The surface this nanobody covers is a stretch of strands and loops, with aromatic and aliphatic side chains alongside aspartates and a helix-borne arginine. It belongs to aspartate-semialdehyde dehydrogenase from Alphaproteobacteria. Every structure and binding outcome here is computed, and none is measured in an assay.

Target sequence: MNIWNFDLRSLAAASILILSACSAEPSKDAGSADETTPEQNGAAPSTGSDAAVQSDAVLAVDGEGLRLFNPTSGSASPIPFGRPQADVLAPLERMRGPAGQGVNQDCGAGPVEYASWPDGLSLVFQDGRFAGWGLDGRAAGALTTASGIGPGSTRAALDAVYGDVRVTRTSLGNEFSAGSFSGVLDGPNATSLITDMWAGTSCVAR

Starting nanobody: QVQLVESGGGLVQVGGSLRLSCVVSGSQTGHGGVGWYRQAPGKRREMVADISIFGFIRYAGSVKGRFTISRDNAKKTSYLQMNNVKPEDTGVYYCRLASSNTYWGQGTQVTVSS

Computed backbone of the complex, before any changes:
């Protein structure tokens, strides 16, 4: 089993800080003078769109929502549960491509809207707000918590990071809770692997 | 340990319907997420539909609106209802656990004839 990629990429605790506008705007490249105004910075159009379109940003999950890390700047931006749906979905679709969307009327928490990507990430929205996330095994080697725990991690790695992991047998198999997120292991041993993880509102049926 | 067994394939006329079944059994007794894939002669295996452990469904564009994936948790079974079938739906249909690339069924042949 490959656990090598979880700690390299997902540990980048970075998000870009967006520079605000600069009022000393020159009319340089409108006027075509090249020496003083560097690229078209430049007046620091401090827009959030730059962070939303950067393809090197790293997405992580946690028990309170999502995080975006920018490995270049070292910045991190939380995306907590409760945020309006459009404010979560739009930036993620710019990063990851369009999500498949649907409604689960039979969710135990009541009807939800969801957005899913082919790499195994799903987001749950309820009452127009970000309410939960889920990862399945397709996210192995790509999506993790900031500490590198995700699908494909061992039970031993989970225990090394979280001090109070509890595992019970349910109709899902070896279901665990680790603080504010939960998941499933493919067996009862220290070498068993996480196959699925979720936090917040969940539609997991037992 | 985990086994997936597809059934329900066969010959179906263009515009007809067919229902495939995938029964999951073994050490992981949960019904997890299941994906349906197909392989036409000379082509790569392609995703058709899947349903996650969370009950979230995706379809390939070529089958959306014609095929429906569902599951029966008590029977540990996933179904693929194929309606309004076309000649390009011909192929071997496989189910797989959505959380693993390792566990596949043996496949069931679907042949669409005019």
């Amino acid at each position: 089993m490959n656990i090598w990629n979880f700690d390299l990429r997902s540990l980048a605790a970075a998000s870009i800080l967006i520079l605000s506008a600069c009022s000393a705007e020159p009319s340089k490249d409108a006027g075509s003078a090249d020496e003083t105004t560097p690229e078209q910075n430049g007046a620091a159009p401090s827009t959030g769109s730059d962070a939303a379109v950067q393809s090197d940003a790293v997405l992580a999950v946690d028990g309170e929502g999502l995080r975006l890390f920018n490995p270049t700047s070292g910045s991190a931006s939380p995306i907590p549960f409760g945020r309006p749906q459009a404010d979560v979905l739009a930036p993620l679709e710019r990063m990851r491509g369009p999500a498949g969307q649907g409604v689960n009327q039979d969710c135990g928490a009541g009807p939800v809207e969801y957005a899913s990507w082919p790499d195994g990430l799903s987001l749950v929205f309820q009452d127009g707000r970000f309410a939960g996330w889920g990862l399945d095994g397709r996210a192995a080697g790509a999506l993790t918590t900031a500490s590198g725990i995700g699908p494909g991690s061992t039970r031993a790695a989970l225990d090394a990071v979280y001090g109070d992991v509890r595992v019970t047998r349910t109709s899902l198999g070896n279901e665990f809770s680790a603080g504010s997120f939960s998941g499933v292991l493919d067996g009862p041993n220290a070498t068993s692997l996480i196959t699925d993880m979720w936090a917040g509102t969940s539609c997991v049926a037992r | 340990q985990v086994q997936l067994v597809e059934s329900g394939g066969g010959l179906v006329q263009v515009g007809g319907s067919l229902r495939l079944s995938c029964v999951v059994s073994g050490s992981q007794t949960g019904h997890g997420g299941v994906g349906w894939y197909r392989q036409a002669p000379g082509k790569r295996r392609e995703m058709v539909a899947d349903i996650s452990i969370f009950g979230f469904i995706r379809y390939a564009g070529s089958v959306k609106g014609r095929f429906t994936i569902s599951r029966d948790n008590a029977k540990k079974t996933s179904y693929l209802q194929m309606n309004n079938v076309k000649p390009e739906d011909t192929g071997v249909y496989y189910c797989r656990l959505a959380s693993s690339n390792t566990y596949w069924g043996q496949g069931t042949q679907v042949t669409v004839s005019s």

Numbering runs sequentially along each chain, following no antibody scheme. Each mutant is made from the incumbent, the best design so far, and compared with it.

## Mutant 1

We begin with F54Y, R58K and A98G. In the binder's CDR2, Phe54 lies against target Gly134, Leu135, Trp198 and Val204, and Arg58 against target Ser116 and Pro118. In CDR3, Ala98 grazes target Asp136 and Arg138. How does this mutant stack up against the incumbent on predicted binding?

Far behind it. No reliable pose emerges, so we cannot single out a culprit.

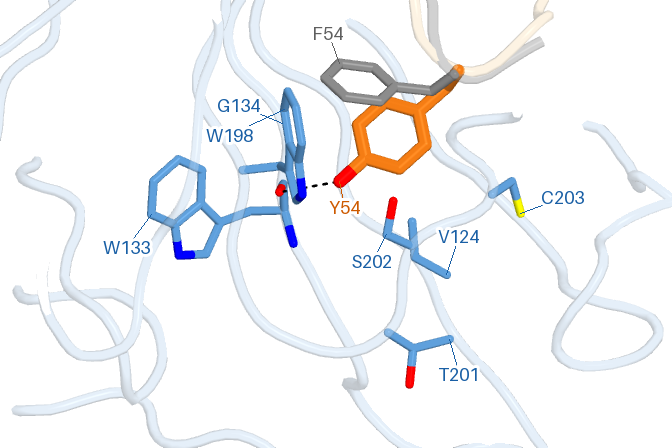
F54Y, with the old side chain gray, the new one orange, and target residues including Gly134 and Trp198 blue. Here and below, any dashes link polar atoms that lie close in one sampled model; the text counts only contacts that most of the models share.

## Mutant 2

Q28N and H31Y alter CDR1, where Gln28 brushes target Leu172 and Val184, and His31 brushes target Ser171 and Ala205. Is predicted binding weaker or stronger?

Neither, and the incumbent stays. Both replacements also only skim the target, which probably explains the tie.

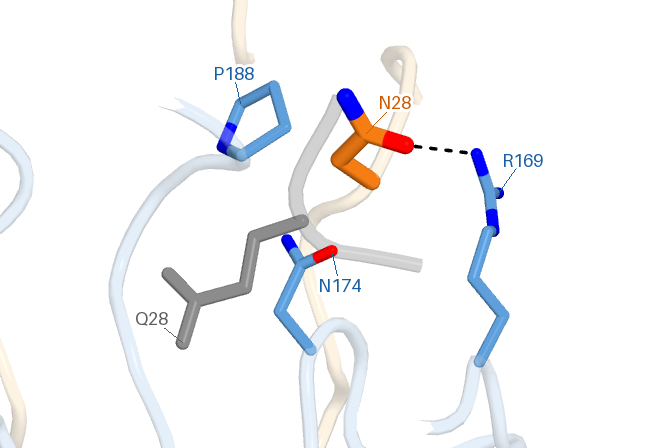
Q28N near target Arg169, Asn174 and Pro188, with the old binder overlaid on the new pose.

## Mutant 3

H31R changes that same lightly engaged histidine, while I53L changes a CDR2 residue resting on target Leu172 and Asp196. Can the pair be regarded as beneficial for modelled binding?

Yes, and both are carried forward. Binder Arg31 meets target Leu172 and hydrogen-bonds to the Ala205 backbone, while binder Leu53 settles against target Asp196, Trp198 and Val204. The binder's Gln28 and Thr29 gain hydrogen bonds too. Better anchoring of either loop could account for the gain.

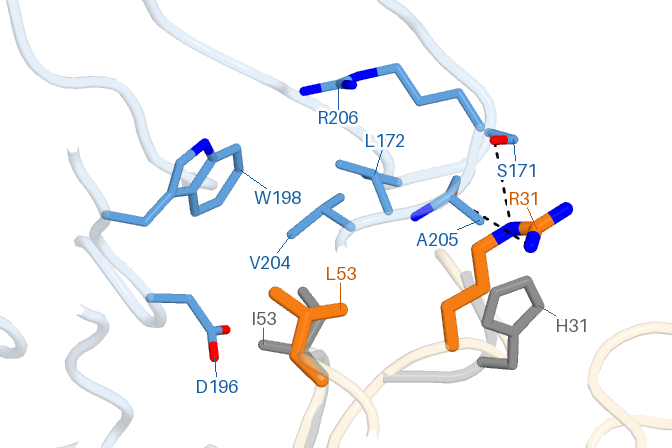
I53L and H31R among target Leu172, Asp196, Trp198, Val204 and Ala205.

## Mutant 4

F54S removes the binder ring that covers target Gly134, Leu135, Trp198 and Val204. Should we expect worse binding than the incumbent's?

Yes, far worse, with no dependable pose. Small, polar serine presumably cannot cover this hydrophobic patch.

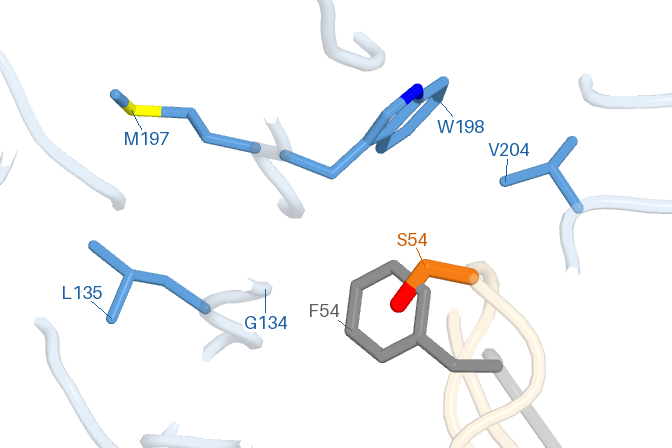
F54S beside target Gly134, Leu135, Trp198 and Val204.

## Mutant 5

S100A takes the hydroxyl from a CDR3 serine with no lasting target contact. How does predicted affinity compare with the incumbent's?

The mutant outperforms it and takes over. Binder Ala100 rests on target Leu193, plausibly a better partner for a methyl than a hydroxyl. The pose shifts: binder Gln28 loses contacts, while the binder's Gly32 backbone gains a hydrogen bond to target Asp196.

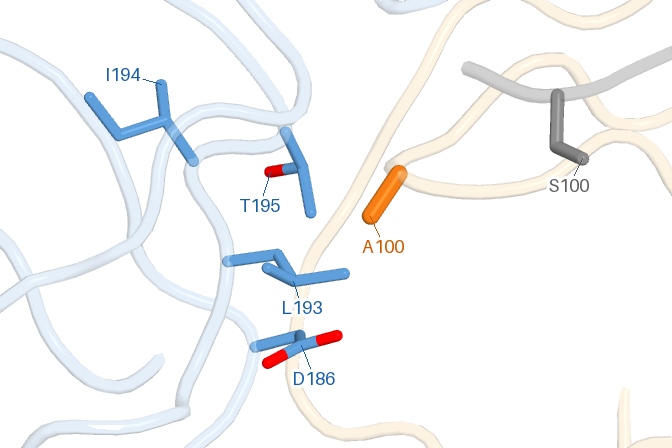
S100A near target Leu193 and Thr195, with the old binder overlaid on the new pose.

## Mutant 6

G33L adds a side chain in CDR1, where glycine just reaches target Asp136 and Arg138. Is it a favourable change for predicted binding?

No, unfavourable. The leucine presses on target Arg138, and binder Asp50 loses its salt bridge to that arginine. The added bulk may disturb the charge pair.

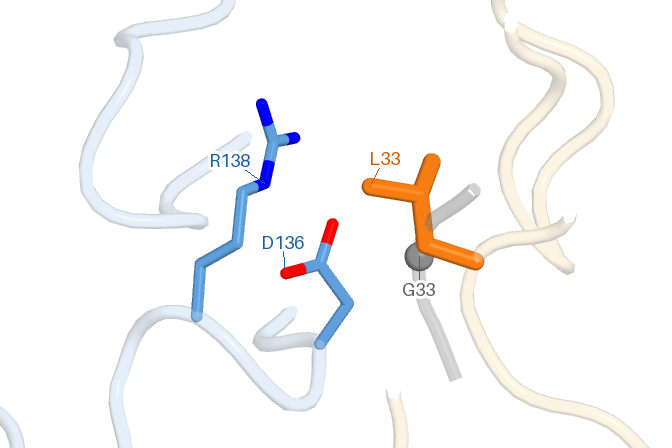
G33L beside target Asp136 and Arg138.

## Mutant 7

F54W enlarges the binder ring lying on the patch around target Trp198. Where does this mutant stand against the incumbent on computed binding?

Roughly level, so phenylalanine stays. Tryptophan keeps the old contacts and adds target Asp136 and Cys203. The patch apparently accepts a larger ring without rewarding it.

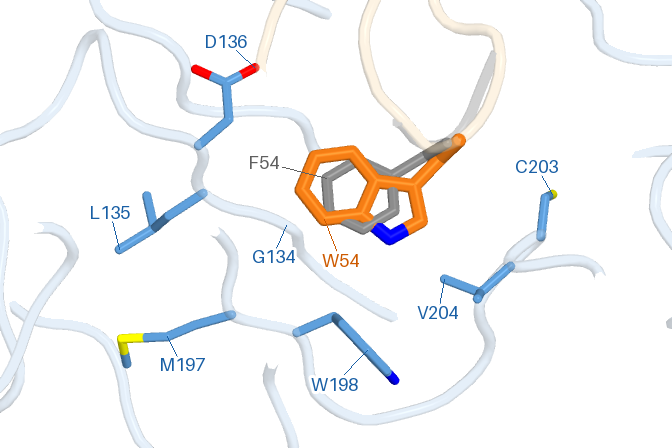
F54W against target Leu135, Asp136, Trp198, Cys203 and Val204.

## Mutant 8

Now take R58M, R96Y and T102R. Binder Arg58 lies along target Ser116, Trp117 and Pro118, near the like charge of Arg138. In CDR3, Arg96 contacts target Asp7, and Thr102 grazes target Asn5 and Asp7. Weaker or stronger, by prediction?

Much weaker. Methionine keeps the old packing, but the other new residues meet target Arg138, the pose moves, and backbone hydrogen bonds to target Gly137 and Asp196 disappear. That rearrangement may outweigh any relief of repulsion.

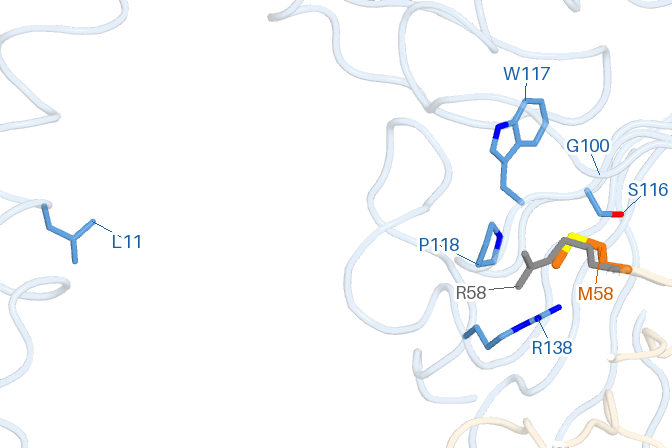
R58M near target Ser116, Trp117, Pro118 and Arg138.

## Mutant 9

D50N neutralizes the CDR2 aspartate that forms a salt bridge with target Arg138. Does it benefit predicted engagement?

No, it is strongly detrimental, leaving no trustworthy pose. Asparagine has nearly the same shape, so the charge is probably what matters.

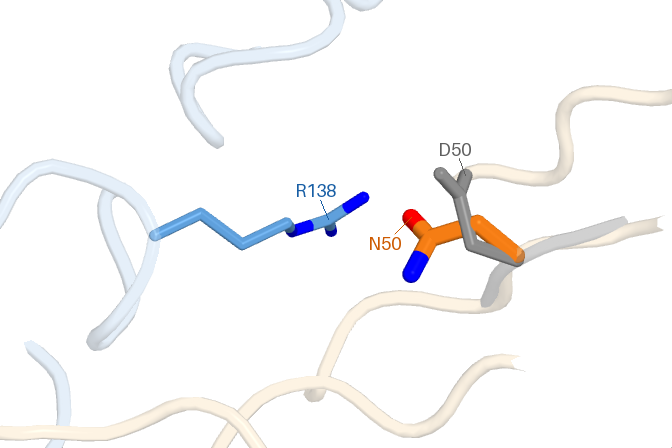
D50N beside target Arg138, with the mutant overlaid on the earlier pose.

## Mutant 10

F56W, R58H and R96S come together. In CDR2, Phe56 nestles against target Tyr114, Ser122, Val124 and Cys203, while the binder arginines contact the target's Ser116 to Pro118 stretch and Asp7. Is this mutant expected to bind worse?

Yes, much worse. Tryptophan might crowd its site, but without a credible pose the cause remains open.

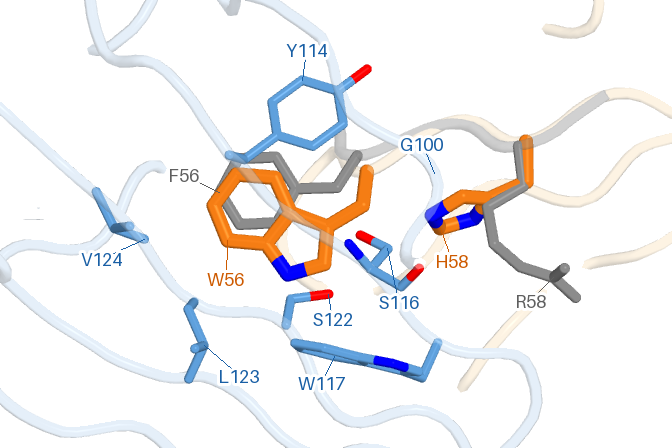
F56W and R58H near target Tyr114, Ser116 and Val124, overlaid on the earlier pose.

## Mutant 11

Consider G30S, R96Y and T102V. In CDR1, Gly30 skims target Val184, Leu185, Asp186 and Thr195, while binder Arg96 and Thr102 sit by target Asp7. How does modelled affinity compare?

It falls far short of the incumbent's. The tyrosine hydrogen-bonds to target Arg138, but the serine and valine find no stable partner. The pose shifts and binder Gly32 loses its bond to target Asp196, which may contribute.

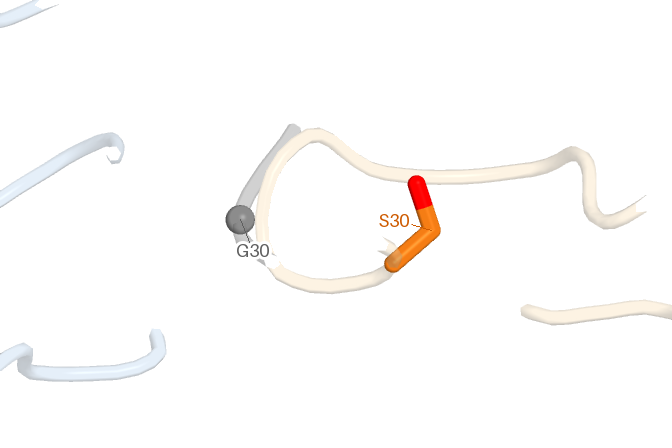
G30S, with the old binder overlaid on the new pose and no target residue close enough to draw.

## Mutant 12

R58N shortens the binder side chain along target Ser116 to Pro118. A98V enlarges an alanine that now fits against target Gly137 and Arg138, with a backbone hydrogen bond to the glycine. Is the pair predicted to favour binding?

No, it is very unfavourable. Asparagine makes no lasting contact, valine hardly reaches the target, and the shifted pose lacks binder Asp50's salt bridge. Either mutation could be responsible.

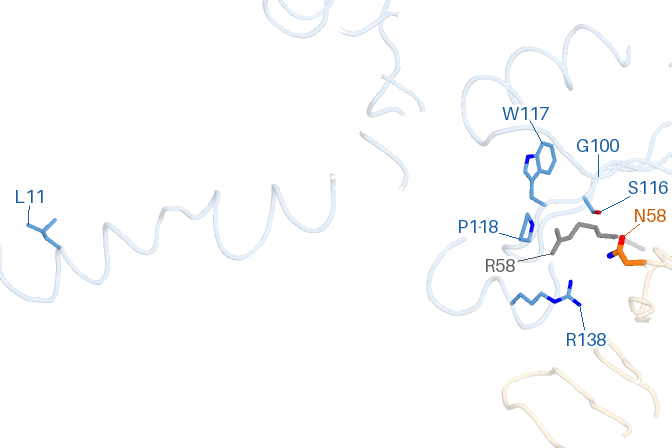
R58N with target Ser116, Trp117, Pro118 and Arg138.

## Mutant 13

Next come S52N, R96L and N101T. In CDR2, Ser52 brushes target Asp136 and Arg138. In CDR3, Arg96 contacts target Asp7, and Asn101 grazes target Leu193. How does this mutant stack up on predicted binding?

Ahead, and all three mutations stay. Binder Asn52 hydrogen-bonds to target Ser122, perhaps thanks to its longer reach, while the other replacements make no persistent contact. The pose also shifts, bringing binder Leu53 onto target Trp198, so credit is uncertain.

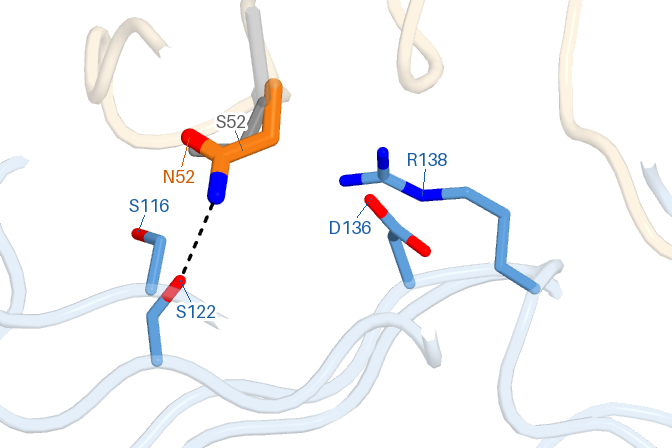
S52N among target Ser116, Ser122, Asp136 and Arg138.

## Mutant 14

N52W replaces the asparagine bonded to target Ser122, and A98W the alanine against target Gly137 and Arg138. Weaker or stronger in the computation?

Far weaker, with no convincing pose. One or both rings may be too bulky for these sites.

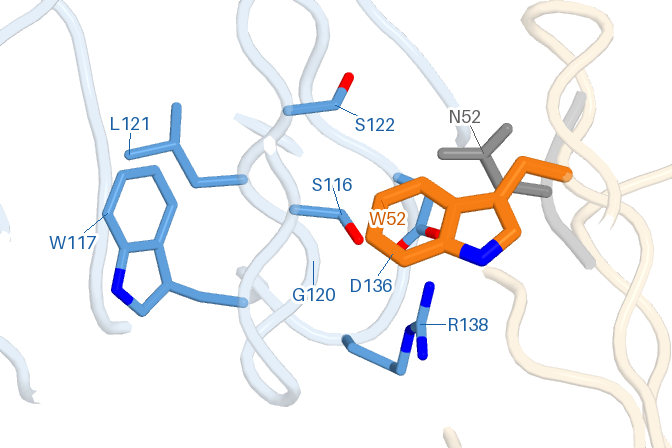
N52W near target Ser122, Asp136 and Arg138.

## Mutant 15

G33L returns on the present incumbent, whose Gly33 only grazes target Asp136. Can we call it beneficial for predicted binding here?

No, it is highly detrimental. Leucine contacts target Asp136 and Arg138, but binder Thr29 leaves target Leu172, and binder Arg31 loses its bond to target Ala205. Accommodating leucine seems to unsettle this version of CDR1.

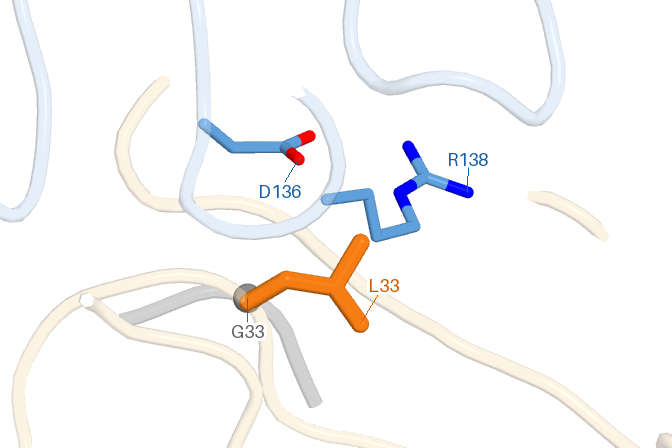
G33L next to target Asp136 and Arg138.

## Mutant 16

G32R, G33L and S99T all change lightly engaged residues. In CDR1, Gly32 brushes target Asp196 and Gly33 target Asp136, while in CDR3, Ser99 skims target Gly137 and Thr195. Should we expect worse binding?

No, it is predicted to bind better and becomes the incumbent. Binder Arg32 forms a salt bridge with target Asp196, lies on Val184, and hydrogen-bonds to Thr195 and the backbones of Leu172 and Leu185. Binder Leu33 covers target Asp136 and Arg138, and binder Thr99 meets target Thr195. The arginine may anchor the loop enough to accommodate leucine.

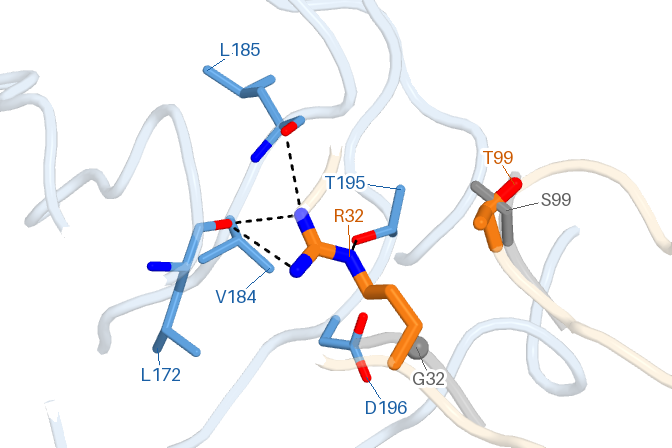
G32R and S99T among target Leu172, Val184, Leu185, Thr195 and Asp196.

## Mutant 17

R32L swaps the binder arginine paired with target Asp196 for a hydrophobic residue. How does predicted affinity compare with the incumbent's?

It falls far short. Leucine only grazes target Thr195 and Asp196, and the pose moves. This site appears to need arginine's reach, charge and hydrogen bonds, beyond mere bulk.

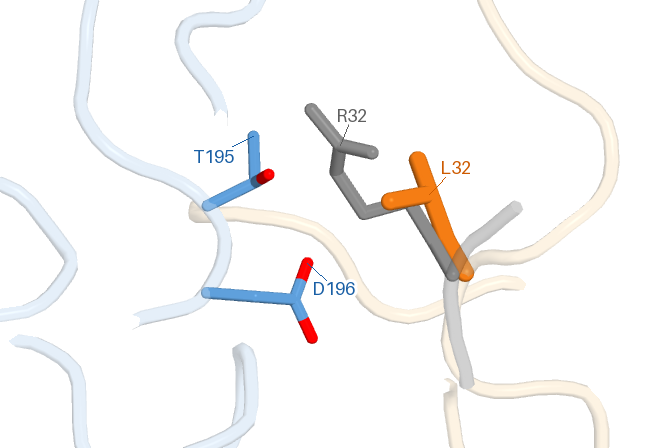
R32L near target Thr195 and Asp196, with the old binder overlaid on the new pose.

## What does this target want?

The best design is mutant 16, carrying H31R, G32R, G33L, S52N, I53L, R96L, S99T, S100A and N101T. It is predicted to bind far better than the start, with a confidently modelled interface.

Final sequence: QVQLVESGGGLVQVGGSLRLSCVVSGSQTGRRLVGWYRQAPGKRREMVADINLFGFIRYAGSVKGRFTISRDNAKKTSYLQMNNVKPEDTGVYYCLLATATTYWGQGTQVTVSS

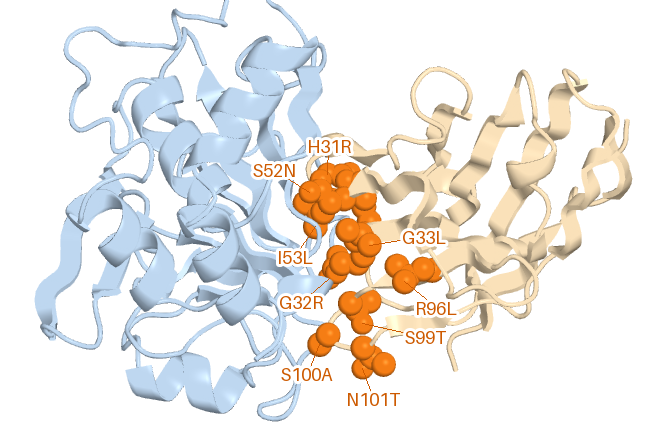
The final complex, with the target pale blue, the binder pale orange, and side chains that differ from the start as orange spheres.

The predictions favor a hydrophobic CDR2 core supported by complementary charges. Binder position 54 wants phenylalanine or tryptophan over target Leu135, Trp198 and Val204, flanked in the best design by binder Leu53 and Phe56. Single mutations support an acid at binder position 50 facing target Arg138, arginine at 32 facing target Asp196, and alanine at 100 against target Leu193. The binder's Arg31 and Asn52 add hydrogen bonds, though neither is tested alone.

The predictions disfavor neutralizing binder Asp50, shrinking Phe54 to serine, and putting leucine at 32. Leucine at 33 succeeds only alongside Arg32 and Thr99. Every mutant that replaces binder Arg58 or Ala98 fares far worse, always in company with other mutations, so the cautious choice is to keep arginine at 58 and alanine at 98.